Fitting a nanobody to a bacterial BolA family regulator

How can a binder grip a surface where greasy and polar side chains lie side by side? The site on this bacterial BolA family transcriptional regulator spans strands, a helix and loops, and any polar group buried there gives up water and needs a new partner. All structures and binding effects described here are computed predictions, not laboratory measurements.

Target sequence: MTFGEIRERIERELGEGTKAHIEGMPGVTADHVQGLIVSPQFEGKTMIACHRMVMQLFNTEIASNELHAFTFKTFTPEQYEQQFQQISVPGKG

Starting nanobody: DVQLQASGGGSVQAGGSLRLSCVASQNIAGAFSVGWYRQVPGSQRERVALIILSQIKYAGSVEGRFTISRDNAKNSIYLQMNNLKPEDSAVYYCRADLDRDYWGQGTQVTVSS

Predicted structure:
Amino acid sequence: MTFGEIRERIERELGEGTKAHIEGMPGVTADHVQGLIVSPQFEGKTMIACHRMVMQLFNTEIASNELHAFTFKTFTPEQYEQQFQQISVPGKG
Amino acid sequence: DVQLQASGGGSVQAGGSLRLSCVASQNIAGAFSVGWYRQVPGSQRERVALIILSQIKYAGSVEGRFTISRDNAKNSIYLQMNNLKPEDSAVYYCRADLDRDYWGQGTQVTVSS
Repeated sequence: MTFGEIRERIERELGEGTKAHIEGMPGVTADHVQGLIVSPQFEGKTMIACHRMVMQLFNTEIASNELHAFTFKTFTPEQYEQQFQQISVPGKG
Repeated sequence: DVQLQASGGGSVQAGGSLRLSCVASQNIAGAFSVGWYRQVPGSQRERVALIILSQIKYAGSVEGRFTISRDNAKNSIYLQMNNLKPEDSAVYYCRADLDRDYWGQGTQVTVSS
């Protein structure tokens, strides 16, 4: 699958207000996919449930190994805004 | 663990420019987001500029004046700050979101009128 095909399926299947950002993962092969998905459909759901909602759209491609390395983060629109405005105390590593 | 080292701060007159650098001790190319935050004493740390995958977002107060960039080969994140104003004075922290949040120790920017 192309990155565009992955994005379009997610945005179509999760409905209005959904935005998906799909790219290659830097430093690995081109078939490793990285994503960030914002959708109102994630409201009230656990992180695991949101991941399943996305992964189930690709059951055929996962089974055929056409899509085998897809990592992503899911957000409601509110969570996405909060992630950008989240304030933390400086950490020391 | 990943360590982030911020540098490039200093004192500058209003209207001047500074370039901040943040060097990671390990590969950060796979980070979901990298960016710069700033904090003045007594206030919460605020977002300045982020790269989220390939999207770039700026705080409204710095848009058009600041430019964030990254160099994955050097494990580095940069912030070019132009037309600096006294209200830009703060400690600037870089951040990388990998398996968890990693923060730099900060670099002070002081802008005099």

Numbering is sequential along each chain and follows no antibody scheme. Every mutation is in the nanobody, and each variant is made from and compared with the template, the best design so far.

1. Q: What does Ser54Tyr do in the CDR2 loop? A: The modelled interface deteriorates sharply. Ser54 hydrogen-bonds to target Glu23 through both backbone and side chain, whereas the tyrosine variant cannot be placed reliably. The large ring probably does not fit where a small hydroxyl serves.

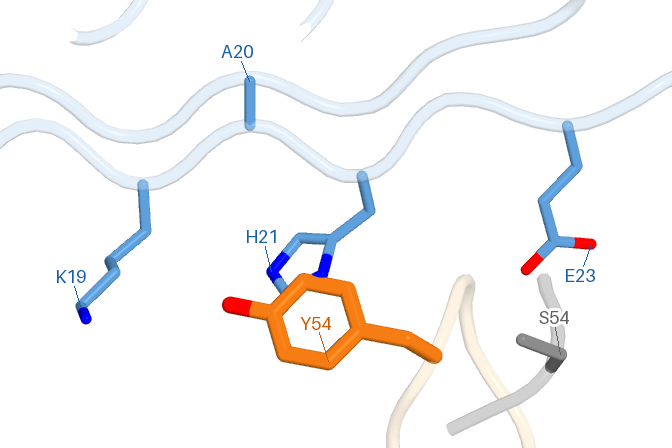
Ser54Tyr overlaid on the template's pose near target His21 and Glu23, with the old side chain gray, the new one orange and target residues blue. These views use one predicted model apiece and draw its polar contacts as dashes; the description keeps to bonds found in a majority of the models.

2. Q: How does Ala29Phe/Arg95His, changing CDR1 and CDR3 together, fare? A: It is predicted to diminish binding. In the template, Ala29 grazes target Pro26 and Arg95 grazes target Gln83. The variant has no dependable pose, and neither mutation can be blamed individually.

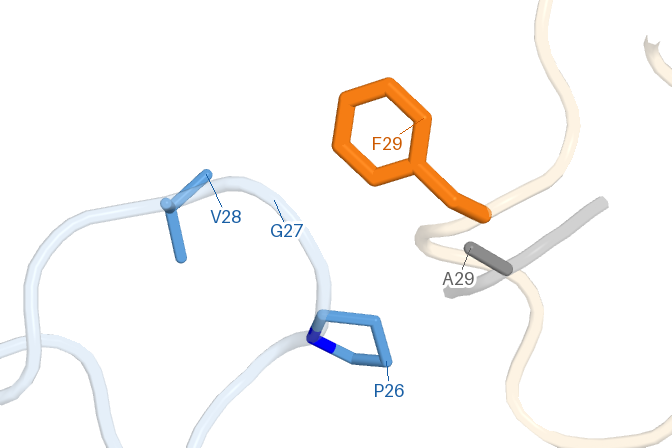
Ala29Phe beside target Pro26, Gly27 and Val28.

3. Q: What follows from reversing a CDR2 charge with Lys57Asp? A: Predicted binding is essentially unchanged, so the template stays. A faint contact with target Tyr80 gives way to an equally faint one with Gln85, suggesting a peripheral position. Elsewhere, binder Arg95 gains a hydrogen bond to the target's Gln83 backbone, while binder Arg47 leaves target Phe84.

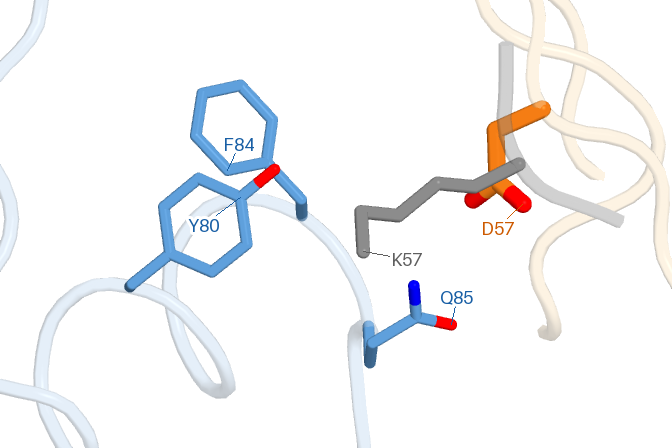
Lys57Asp with target Tyr80, Phe84 and Gln85.

4. Q: What is the effect of Leu53Asp in CDR2? A: Predicted binding falls steeply. Leu53 lies against target His21, Gln34, Gly35 and Leu36 on the strands; with aspartate, no convincing complex emerges. Covering this patch with a carboxylate would probably cost hydration and sacrifice nonpolar contact.

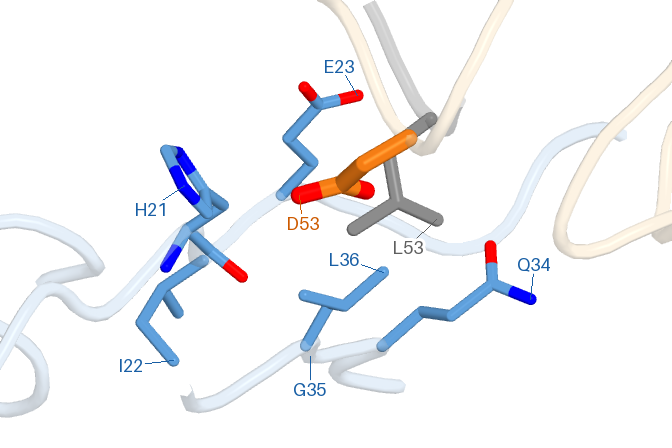
Leu53Asp overlaid on the template's pose near target His21, Gln34, Gly35 and Leu36.

5. Q: And Leu53His at the same position? A: The modelled interface again deteriorates greatly. Leucine's fit against the strands is replaced by an uncertain pose. Histidine is mostly uncharged, so charge alone is an unlikely explanation for both results: the patch seems to prefer an aliphatic side chain to a polar one.

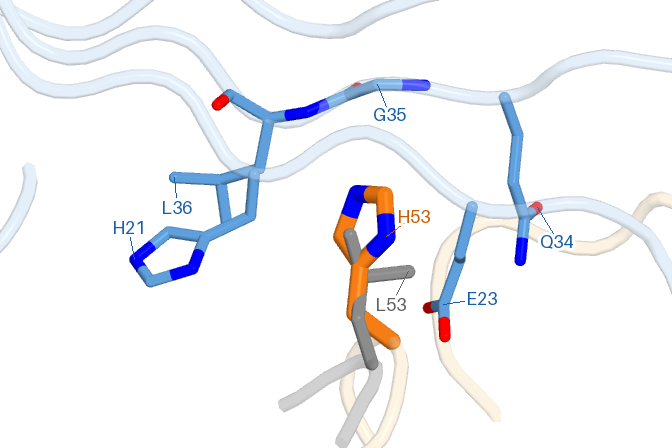
Leu53His among target His21, Glu23, Gln34, Gly35 and Leu36.

6. Q: What happens with Phe32Ser in CDR1? A: A large loss of binding is predicted. The phenyl ring rests on target Gln34, Phe72 and Lys73, and the serine variant finds no trustworthy placement. Serine is probably too small and polar to cover that stretch of sheet.

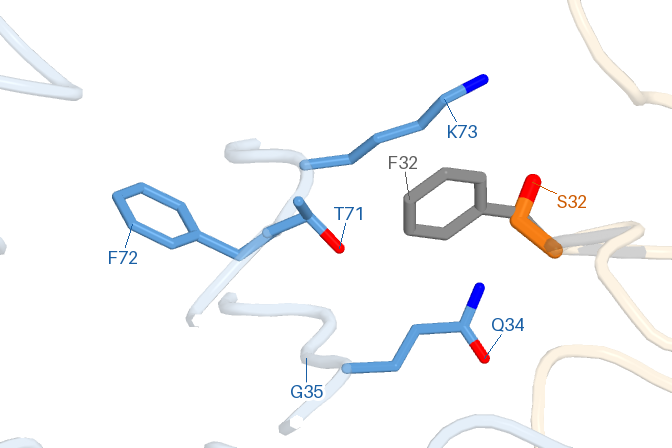
Phe32Ser overlaid on the template's pose near target Gln34, Phe72 and Lys73.

7. Q: How does Lys57Asp/Arg95Lys, in CDR2 and CDR3, compare? A: The modelled interface improves, and this variant becomes the template. Asp57 has no lasting target contact, while Lys95 brushes target Phe84 and Ile87 as well as the Gln83 that arginine reached. Binder Asp101 gains a hydrogen bond to target Gln83, and binder Arg47 leaves target Phe84. Since Lys57Asp alone is neutral, the slimmer lysine at 95 plausibly makes the difference, though it is untested without Asp57.

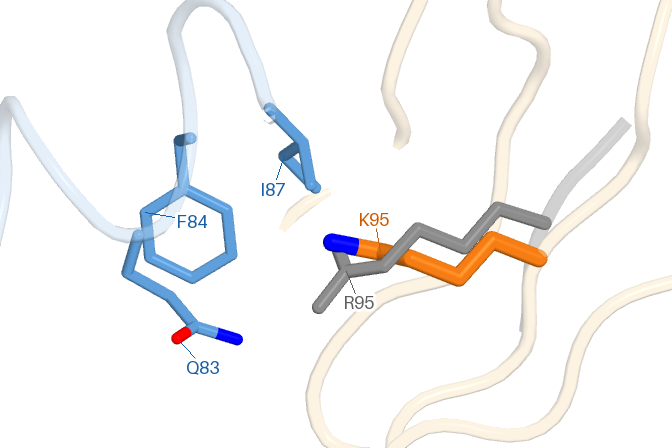
Arg95Lys with target Gln83, Phe84 and Ile87.

8. Q: What does Leu50Glu do in CDR2? A: It is predicted to diminish binding severely. Leu50 sits against Phe84 of the target helix, and with glutamate the pose becomes unreliable. An aromatic face presumably offers a carboxylate little in return for its lost water.

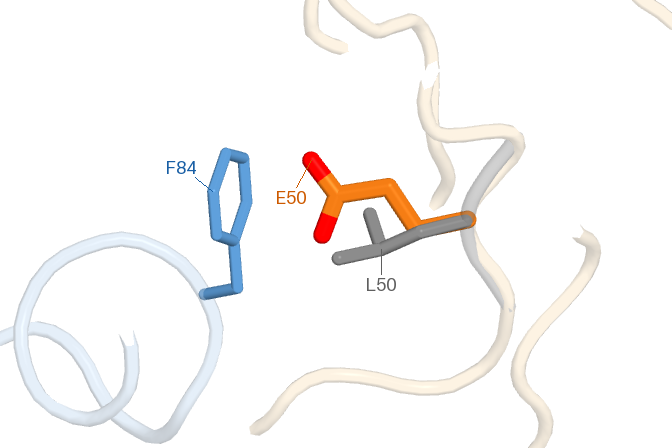
Leu50Glu overlaid on the template's pose beside target Phe84.

9. Q: What comes of Asp97Ala in CDR3? A: The modelled interface deteriorates. Asp97 forms a salt bridge with target Lys73, whereas alanine keeps no consistent contact. The likely cost is removing an interaction and supplying nothing in its place.

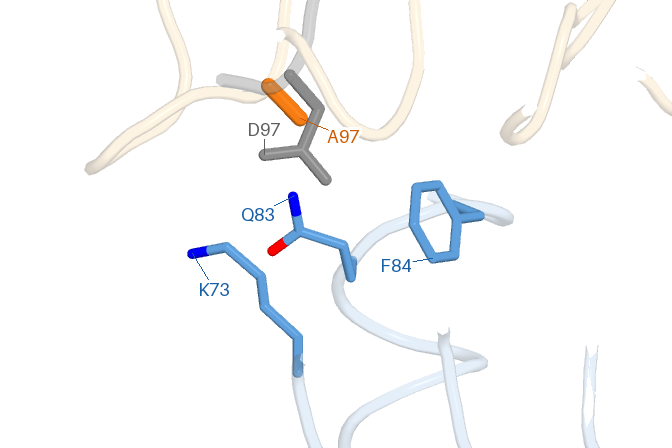
Asp97Ala near target Lys73, Gln83 and Phe84.

10. Q: How does Gln55Arg in CDR2 perform? A: It is predicted to boost binding and is carried into the template. Gln55 by now only skims target His21, while arginine lies firmly against it, perhaps thanks to its longer reach and flat guanidinium group. Binder Phe32 also gains contact with target Leu36.

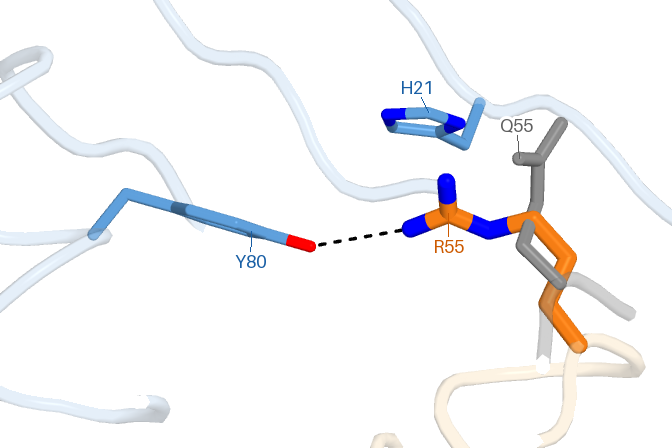
Gln55Arg with target His21 and Tyr80.

11. Q: What about another CDR2 arginine, Ile52Arg? A: Predicted binding declines. Like isoleucine, arginine contacts target Phe84, and it also lies along target Tyr80 and hydrogen-bonds to its backbone. Binder Asp57 reaches Phe84 too, but binder Ser33 loses that ring, and the hydrogen bonds that binder Lys95 and Asp101 make to target Gln83 disappear. The local gain seems to disrupt the wider fit around the helix.

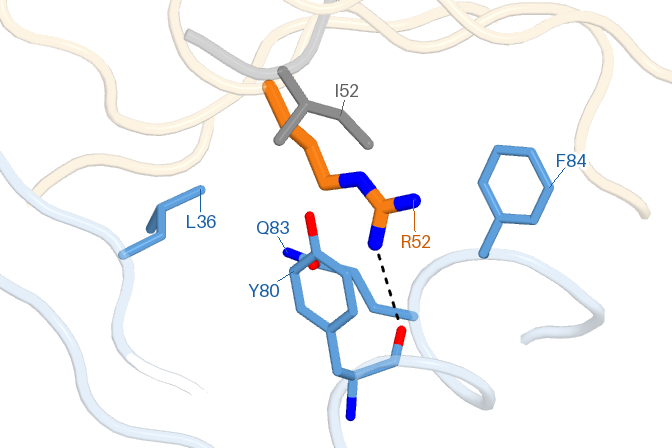
Ile52Arg among target Leu36, Tyr80, Gln83 and Phe84.

12. Q: What results from Ser33Asp in CDR1? A: The modelled interface deteriorates badly. Ser33 nestles against target Phe84, but the aspartate variant has no well-defined pose. As at position 50, an acid beside this ring appears costly.

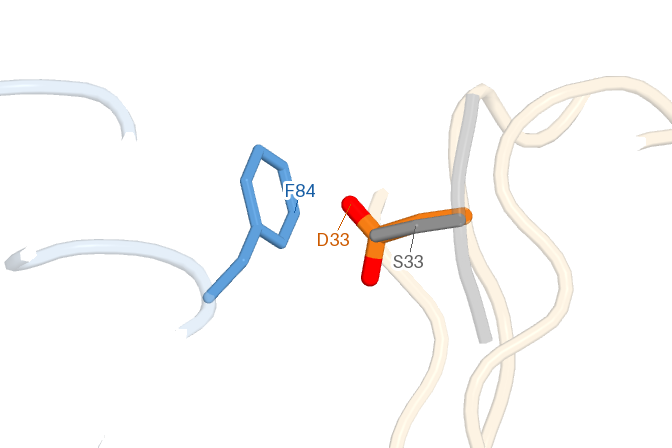
Ser33Asp beside target Phe84.

13. Q: How does Phe32Ala fare in CDR1? A: Predicted binding drops heavily. In this template the ring spans target Gln34, Gly35, Leu36, Thr71, Phe72 and Lys73; with alanine, the complex cannot be modelled with assurance. Since alanine is nonpolar, the problem it shares with serine is probably the missing ring.

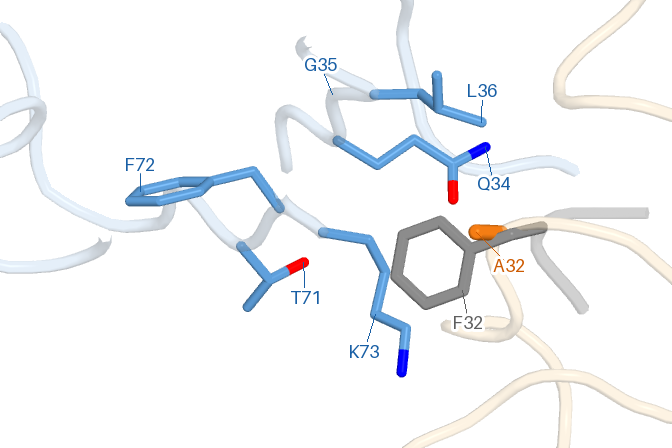
Phe32Ala with target Gln34 to Leu36 and Thr71 to Lys73.

14. Q: What does Asp57Asn do in CDR2? A: It is predicted to diminish binding. Aspartate has no stable partner, whereas asparagine meets target Ile87 and the pose shifts. Binder Arg47 gains contact with target Gln83 and hydrogen bonds to the backbones of target Gln82 and Gln83, but binder Lys95 loses its bond to the Gln83 backbone. The shift may be responsible, though the contacts do not clearly explain the decline.

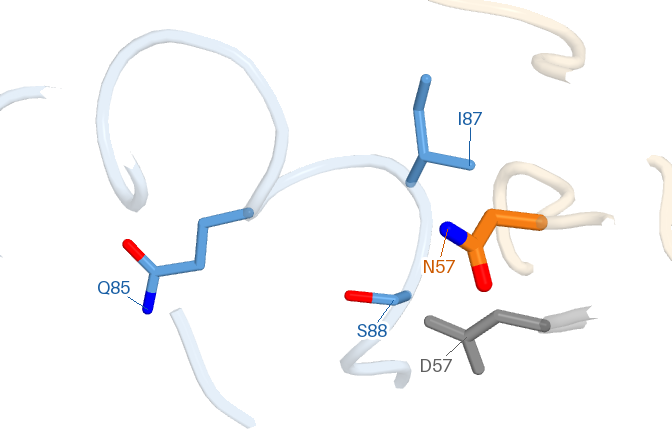
Asp57Asn near target Gln85, Ile87 and Ser88.

15. Q: What is the outcome of Asp97Phe in CDR3? A: The modelled interface improves, making this the new template. The salt bridge to target Lys73 goes, but the ring settles against target Lys73, Phe75, Gln83 and Phe84, linking strand and helix. The backbone hydrogen bond to Lys73 passes from binder Leu98 to Asp99, and binder Leu53 loses touch with target Gly35. Unlike alanine, phenylalanine apparently buries enough surface to more than repay the lost ion pair.

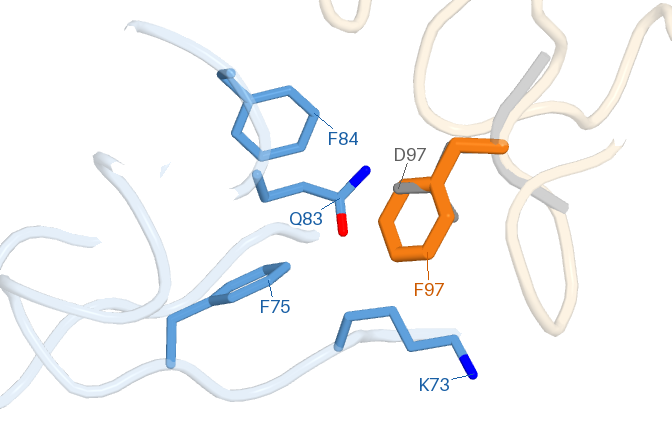
Asp97Phe among target Lys73, Phe75, Gln83 and Phe84.

16. Q: And Asp99Leu, further along CDR3? A: A steep fall in binding is predicted. The backbone of Asp99 hydrogen-bonds to target Lys73, which leucine merely brushes. Leucine has the same backbone groups, so the effect is probably indirect: aspartate may shape the loop or attract the nearby lysine.

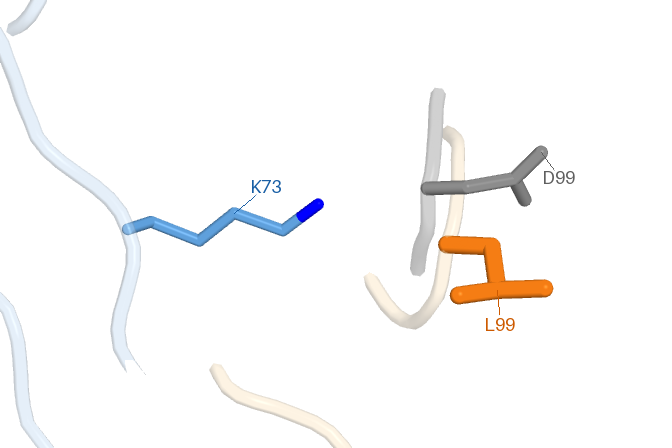
Asp99Leu beside target Lys73.

17. Q: What follows from Ser54Leu in CDR2? A: The modelled interface deteriorates. Leucine leans on target Glu23 but loses serine's hydrogen bonds to it, and binder Asp99 loses its bond to target Lys73. A new backbone hydrogen bond from binder Arg45 to target Ile87 and renewed contact between binder Leu53 and target Gly35 do not compensate. Together with tyrosine, this suggests that Glu23 prefers a small hydrogen-bond donor.

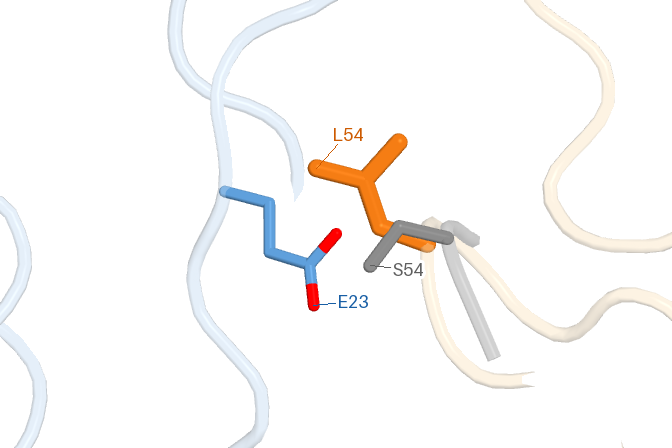
Ser54Leu beside target Glu23.

18. Q: How does Phe32Met in CDR1 compare? A: It is predicted to diminish binding greatly. Methionine keeps target Leu36 and Lys73 but gives up Gln34, Thr71 and Phe72. The backbone hydrogen bonds from binder Gly30 to target Gln34 and binder Asp99 to target Lys73 vanish, as does binder Leu53's contact with target Leu36. A flexible hydrophobic chain seems unable to replace a broad, rigid ring.

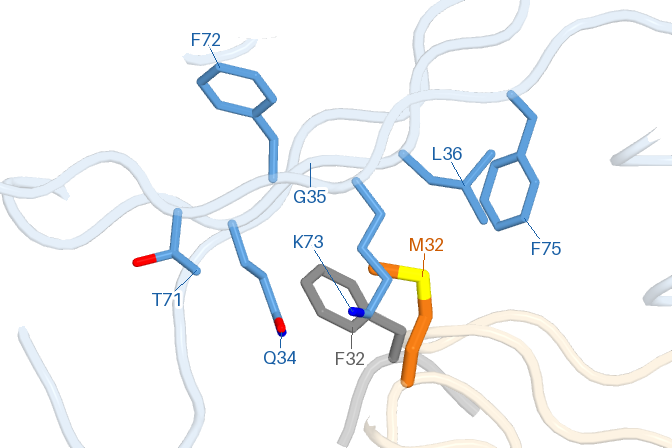
Phe32Met with target Gln34 to Leu36, Thr71 to Lys73, and Phe75.

19. Q: What does Asp101Thr do in CDR3? A: The modelled interface holds steady, and the template keeps Asp101. Threonine hydrogen-bonds to target Gln83 as aspartate does, suggesting that a polar partner suffices here without a charge.

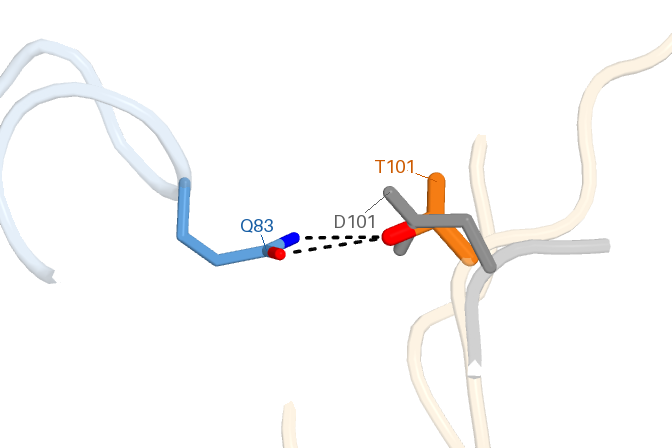
Asp101Thr beside target Gln83.

The best design overall is variant 15, carrying Gln55Arg/Lys57Asp/Arg95Lys/Asp97Phe. It is predicted to bind far better than the starting nanobody, and its interface is modelled with confidence.

Final nanobody: DVQLQASGGGSVQAGGSLRLSCVASQNIAGAFSVGWYRQVPGSQRERVALIILSRIDYAGSVEGRFTISRDNAKNSIYLQMNNLKPEDSAVYYCKAFLDRDYWGQGTQVTVSS

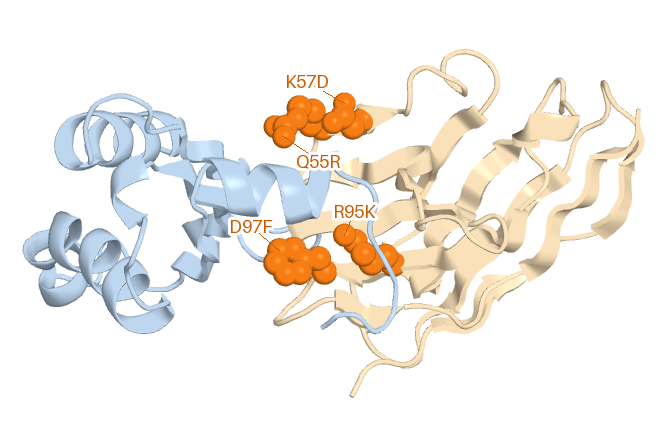
The whole final complex, with the target pale blue, the binder pale orange and side chains that differ from the start as orange spheres.

What does this target want from a binder? The predictions favor nonpolar cover for its strands and helix: phenylalanine at binder position 32 over target Gln34, Leu36 and Thr71 to Lys73, leucine at 53 against target His21 and Leu36, and phenylalanine at 97 between target Phe75 and Phe84. Around that same Phe84, they favor uncharged side chains, namely binder Ser33, Leu50 and Ile52.

Among polar contacts, they favor a small donor, binder Ser54, for target Glu23, and a long Arg55, which in the final model hydrogen-bonds to target Tyr80. Target Gln83 is held by binder Lys95, introduced alongside Asp57, and by aspartate or threonine at 101. The backbones of binder Gly30 and Asp99 secure target Gln34 and Lys73.

The predictions argue against acids at binder positions 33, 50 and 53, histidine at 53, arginine at 52, bulk at 54, asparagine at 57, alanine at 97, leucine at 99 and removing the ring at 32. A new contact is favored only when the surrounding fit largely survives it.